Side-chain recognition between an antibody Fv and an ACT domain-containing protein

A site made largely of loops poses a particular chemical problem. Many of its polar groups belong to the main chain, and a partner that strips water from them must offer well-aligned hydrogen bonds in return. This site on an ACT domain-containing protein combines such loops with scattered nonpolar side chains, several glutamates, a lysine and a histidine.

Target sequence: MPGIKNLTRLLKEMNPIVAKEEYVFCTLAENEIDWLKLKPLMIFKEKEGLTLILEKKVAEANSLAYSGVWSWITLAVHSDLEAVGFLAKITNQLAAAGISVNVVSAYYHDHLFVPAHLITKAKQILEELSKS

Starting Fv: VH: QVQLVQSGAEVKKPGASVKVSCKASGYTFLDFYIHWVRQAPGQGLEWMGYIYPANSNTKYNEKFKGKATMTSDTSASTAYMELSSLRSDDTAVYYCARPLMLRNPTLAYWGQGTTVTVSS VL: DIVMTQSPSTLSASVGDRVTITCKASQSVIRPLAWYQQKPGKAPKLLISDADKLQSGVPSRFSGSGSGTEFTLTISSLQPDDFATYFCQQNRLIPSTFGQGTKLEIK

Every structure and binding outcome described here is computed, and none has been measured. Numbering runs sequentially along each chain and follows no antibody scheme. Binder residues carry the prefix VH or VL, and all others belong to the target. Each step is compared with the running best, initially the starting Fv.

Step 1 combines VL Lys53Tyr and VL Arg92Trp. The lysine forms a salt bridge with Glu48, and the arginine shares a main-chain hydrogen bond with Ala65. The pair is expected to hurt binding and is dropped. No reliable binding geometry emerges, so contacts cannot explain the result. Two bulky rings may be hard to accommodate, but their effects cannot be separated.

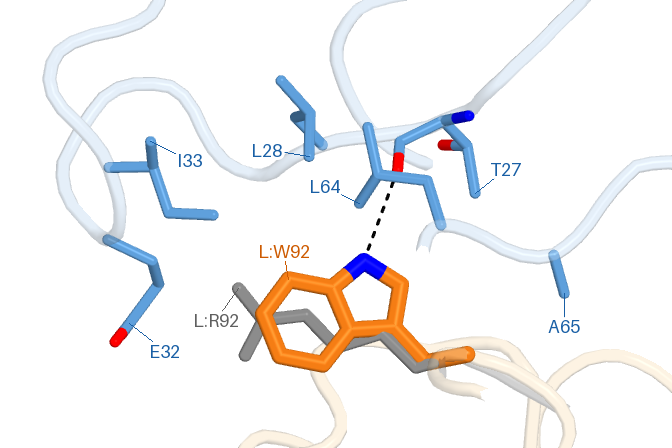
VL Arg92Trp, with the old side chain gray, the new one orange, and target Thr27, Leu28, Glu32, Ile33, Leu64 and Ala65 blue. Dashes in these pictures mark polar contacts in a single prediction; the text goes by what most predictions agree on, which may be fewer bonds.

Step 2 makes VH Asp31Met and VH Leu102Ile. The aspartate hydrogen-bonds to His117, while the leucine rests against Trp70 and bonds through its backbone to Ser67 and Gly68. The variant underperforms severely in silico and is discarded. It cannot be placed on the target with confidence. Methionine lacks the carboxylate, and isoleucine branches next to a bonded backbone, so either might be responsible.

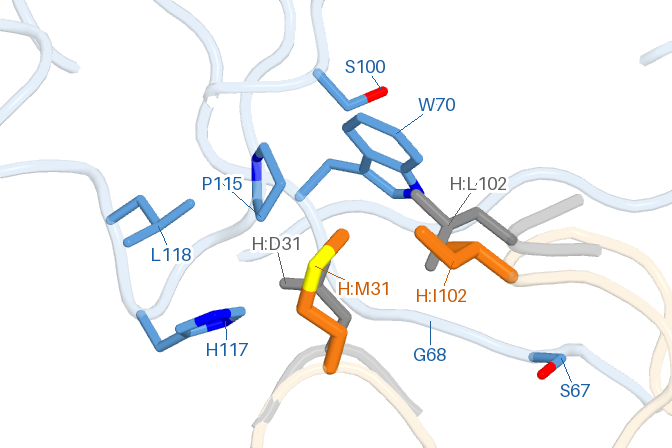
VH Leu102Ile and VH Asp31Met with target Ser67, Gly68, Trp70, Ser100, Pro115, His117 and Leu118.

Step 3 is VH Tyr33Phe in CDR-H1, where the tyrosine hydrogen-bonds to Tyr66 and lies against Tyr66, Ser67 and Val69. The substitution is predicted to boost binding and enters the running best. Phenylalanine contacts Tyr66, Gly68 and Val69, while VH Pro105 loses touch with Tyr66. The ring apparently does the useful work, and the hydroxyl's bond may not repay the cost of its desolvation.

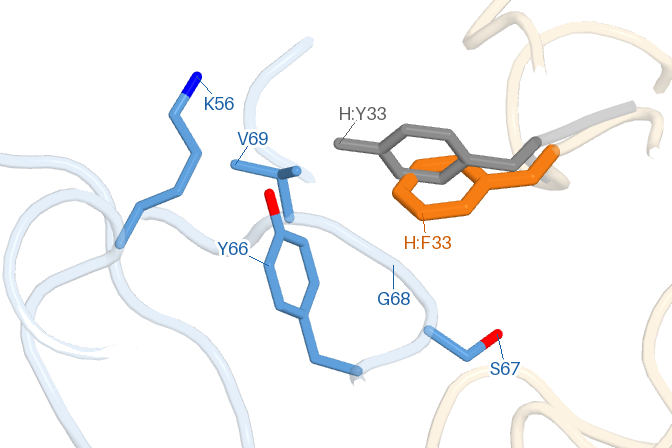
VH Tyr33Phe with target Lys56, Tyr66, Ser67, Gly68 and Val69.

Step 4 pairs VH Arg103Thr with VL Ile94Val. The arginine contacts Phe25 and Trp70 and hydrogen-bonds to target Asn102; the isoleucine touches Ala65 and shares a main-chain bond with Ser63. The pair is predicted to be neutral and is not kept. Valine preserves the isoleucine's contacts, and threonine still reaches both rings, but the Asn102 bond disappears, as does one between VL Ser28 and Glu32. Those bonds may contribute little.

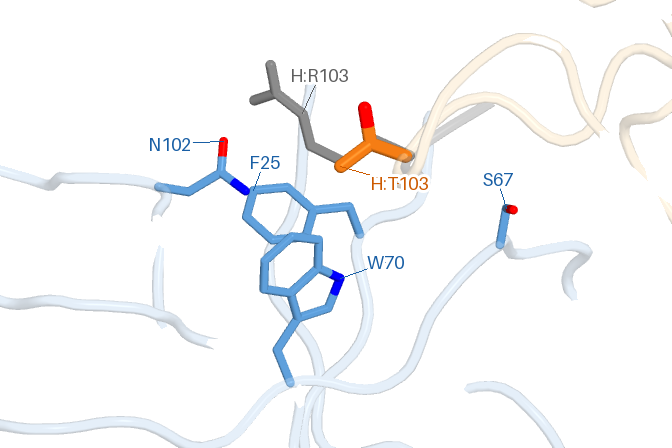
VH Arg103Thr with target Phe25, Ser67, Trp70 and Asn102.

Step 5, VL Ser28Asn, replaces the CDR-L1 serine that bonds to Glu32. It comes out level in the prediction, and serine stays. Asparagine only grazes the glutamate, again suggesting a dispensable hydrogen bond, perhaps because water serves the carboxylate equally well.

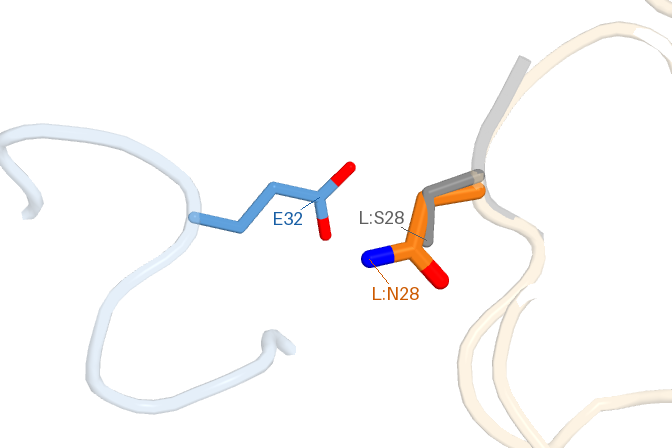
VL Ser28Asn with target Glu32.

Step 6 introduces VH Tyr50Lys and VH Asn104Gly, at residues that brush Tyr66 and Ser67 respectively. The combination is predicted to diminish binding sharply and is set aside. With no dependable model of the complex, the cause is uncertain. The tyrosine may support neighbouring loops, or glycine may loosen CDR-H3; sparse target contact does not guarantee that a residue is free to change.

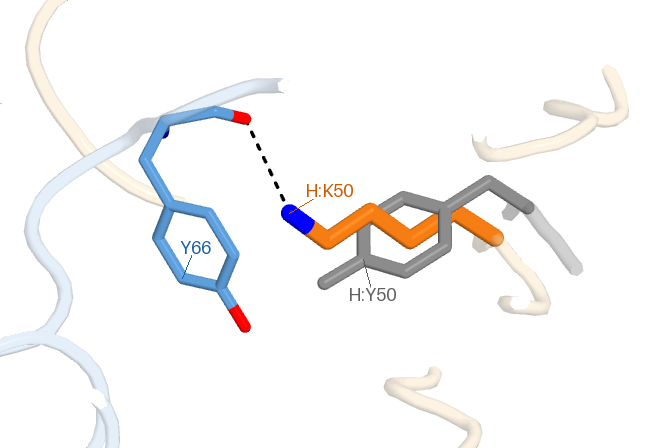
VH Tyr50Lys with target Tyr66.

Step 7 is VL Leu93Tyr, at a CDR-L3 leucine that leans on Leu64. It is expected neither to help nor to hurt, so leucine remains. Tyrosine reaches Ser63 as well as Leu64, VH Pro105 regains Tyr66, and VL Ile30 meets Glu32. The added contacts bring no evident predicted benefit.

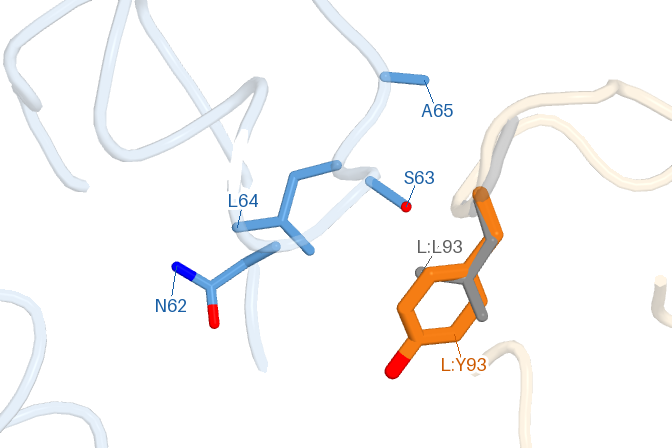
VL Leu93Tyr with target Asn62, Ser63, Leu64 and Ala65.

Step 8 joins VH Met101Gly to VL Ser96Phe. The methionine bonds to Ser67 through its backbone, and the serine has no consistent target partner. This variant outperforms the running best in silico and replaces it. Glycine keeps the backbone bond, which needs no side chain, phenylalanine settles against Ala65, and VH Pro105 recovers Tyr66. New nonpolar contact or reduced crowding could explain the gain, but neither substitution is tested alone.

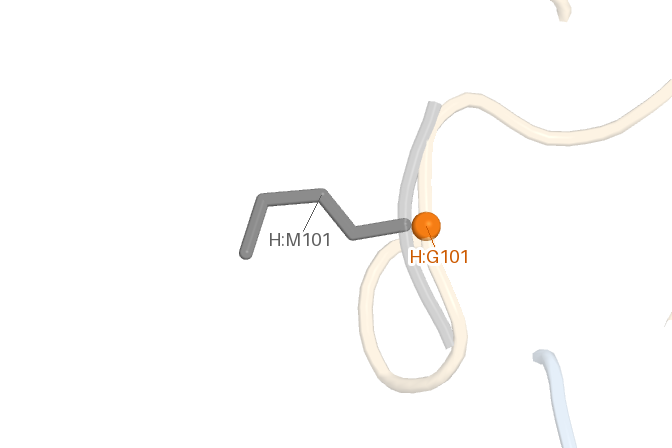
VH Met101Gly, with no target residue near enough to be drawn.

Step 9 makes VH Pro99Thr and VH Pro105Thr in CDR-H3. The first proline scarcely reaches Ser67, while the second lies along Ala65, Tyr66 and Ser67. The variant comes out behind in the prediction, and both prolines stay. VH Thr105 keeps the same partners, and VH Thr99 even adds packing and a hydrogen bond with Ser67, so contacts do not explain the loss. One or both proline rings may hold the loop in a useful shape.

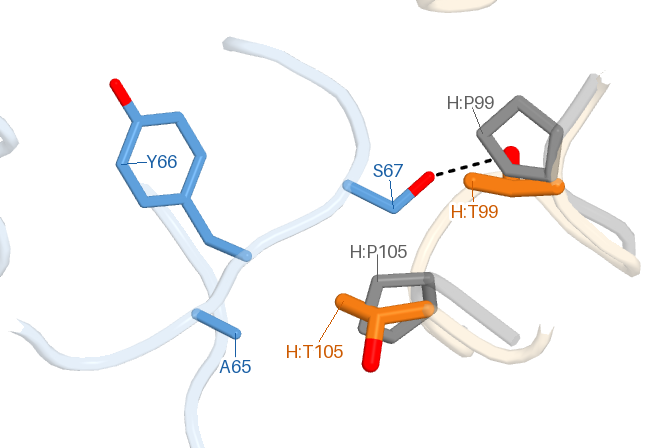
VH Pro105Thr and VH Pro99Thr with target Ala65, Tyr66 and Ser67.

Step 10 combines VH Tyr52Phe and VL Ile30Val. The tyrosine touches Val69, and the isoleucine spans Leu28 and Ala29. Predicted to be deleterious, the pair is not retained. Phenylalanine keeps Val69 and VH Asp31 gains packing against His117, but valine reaches only Ala29. Losing the nonpolar contact with Leu28 is a plausible cause, although the VH substitution cannot be excluded.

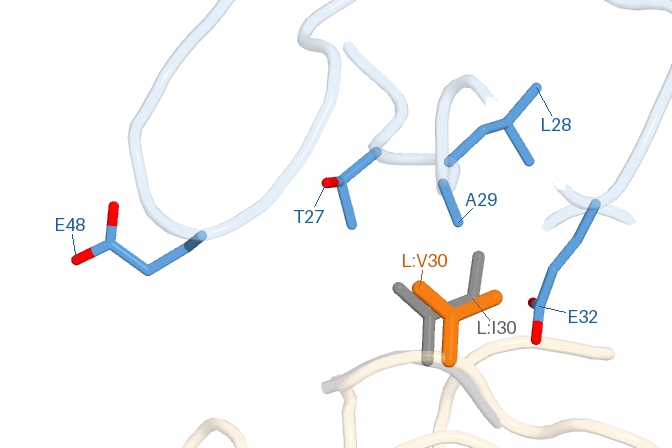
VL Ile30Val with target Thr27, Leu28, Ala29, Glu32 and Glu48.

Step 11, VH Asn104Ser, alters the asparagine that lightly contacts Ser67. It underperforms in silico, leaving the running best unchanged. The new residue bonds to Ser67 through its backbone, but VH Arg103 loses its packing with Phe25, and VL Lys53 its packing with Glu48. Asparagine may therefore organize its surroundings, a reading consistent with step 6.

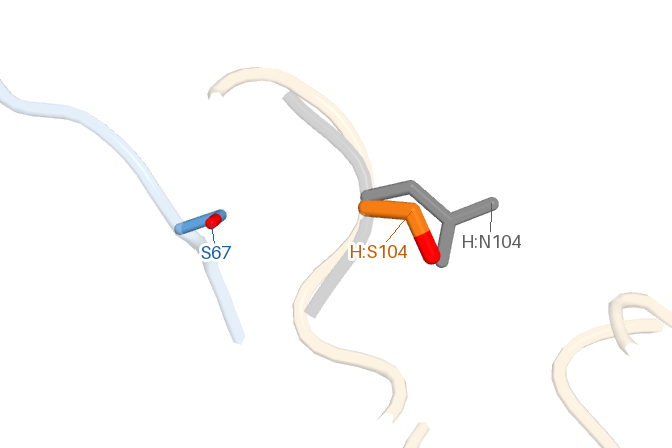
VH Asn104Ser with target Ser67.

Step 12 places VH Tyr52Asp and VH Asn57Glu in CDR-H2, where the tyrosine sits against Val69 and the asparagine just reaches Lys56. The pair is predicted to be beneficial and joins the running best. Aspartate retains little contact with Val69, while glutamate forms a salt bridge with Lys56, on a target helix, despite the like charge of nearby Glu60. The ion pair plausibly outweighs the lost packing, though the credit belongs to both substitutions together.

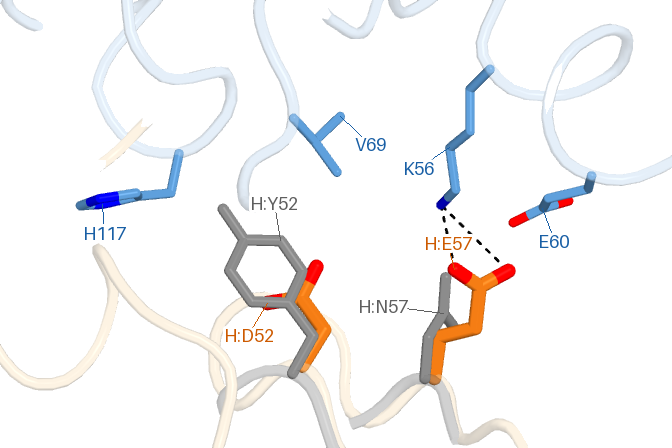
VH Asn57Glu and VH Tyr52Asp with target Lys56, Glu60, Val69 and His117.

Step 13 is VL Lys53Arg, at the CDR-L2 lysine paired with Glu48. Predicted binding is about the same, and lysine is kept. Arginine makes no persistent target contact, so this salt bridge seems to be worth little, and its loss alone is unlikely to explain step 1.

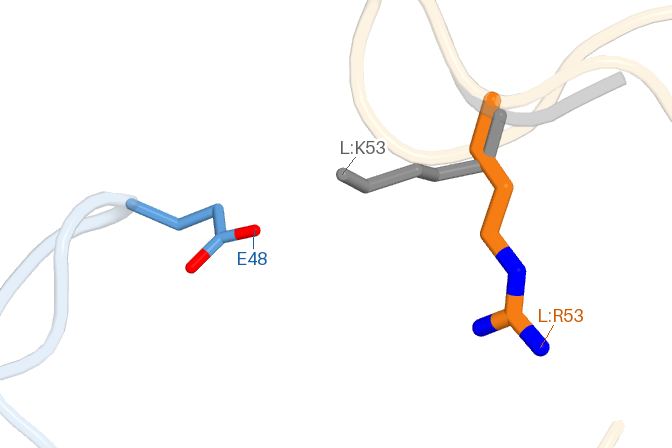
VL Lys53Arg with target Glu48.

Step 14, VH Glu57Asp, shortens the acid that pairs with Lys56 close to Glu60. The variant ties with the running best in silico and is not adopted. Aspartate holds the salt bridge without approaching Glu60, VH Phe33 gains contact with Gly68, and VH Tyr50 hydrogen-bonds to Tyr66. The charge appears to matter more than the length of the side chain.

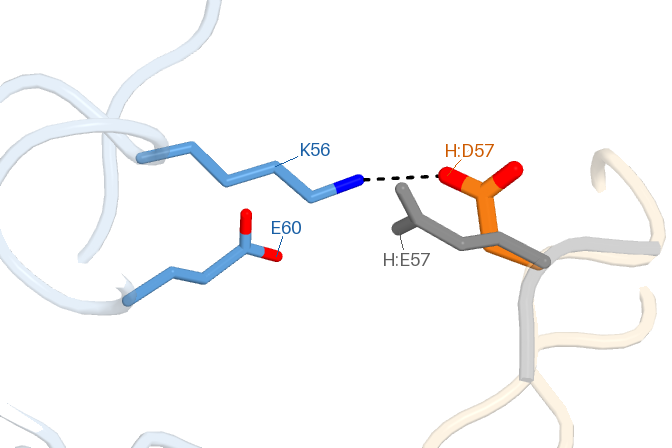
VH Glu57Asp with target Lys56 and Glu60.

Step 15 is VL Pro32Gln, where the CDR-L1 proline rests on Thr27. It is predicted to be neutral, and proline stays. Glutamine makes the same contact, suggesting that this position does not depend on a rigid ring.

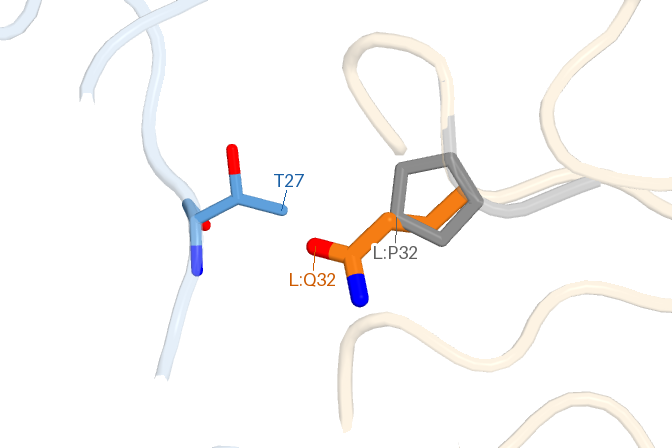
VL Pro32Gln with target Thr27.

The best design overall is that of step 12, carrying VH Tyr33Phe, VH Tyr52Asp, VH Asn57Glu, VH Met101Gly and VL Ser96Phe. It comes out far ahead of the start in the prediction, with a confidently modelled interface.

Final Fv: VH: QVQLVQSGAEVKKPGASVKVSCKASGYTFLDFFIHWVRQAPGQGLEWMGYIDPANSETKYNEKFKGKATMTSDTSASTAYMELSSLRSDDTAVYYCARPLGLRNPTLAYWGQGTTVTVSS VL: DIVMTQSPSTLSASVGDRVTITCKASQSVIRPLAWYQQKPGKAPKLLISDADKLQSGVPSRFSGSGSGTEFTLTISSLQPDDFATYFCQQNRLIPFTFGQGTKLEIK

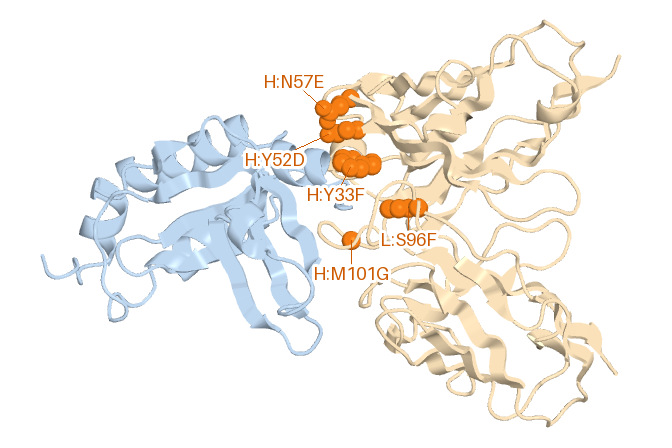
The whole final complex, with the target pale blue, the binder pale orange, and side chains that differ from the start as orange spheres.

The predictions favor a binder that grips the target loop from Ser63 to Val69 through backbone hydrogen bonds, supplied by VH Gly101, VH Leu102, VL Arg92 and VL Ile94. Around these they favor nonpolar contact: phenylalanine over tyrosine at VH 33, leucine at VH 102 against Trp70, isoleucine at VL 30 against Leu28, and phenylalanine at VL 96 together with glycine at VH 101. Of these preferences, only the first rests on an isolated substitution. Among polar contacts, they favor an acid of either length at VH 57 facing Lys56, accompanied by VH Asp52, with VH Asp31 retained beside His117.

The predictions argue against replacing VH Asn104, exchanging both CDR-H3 prolines for threonine, or putting large aromatics at both VL 53 and VL 92. The steepest predicted losses follow VH Asp31Met with VH Leu102Ile, and VH Tyr50Lys with VH Asn104Gly. VL 28, VL 32 and VL 93 tolerate the alternatives tried, and an added contact or hydrogen bond is not by itself a sign of stronger predicted binding.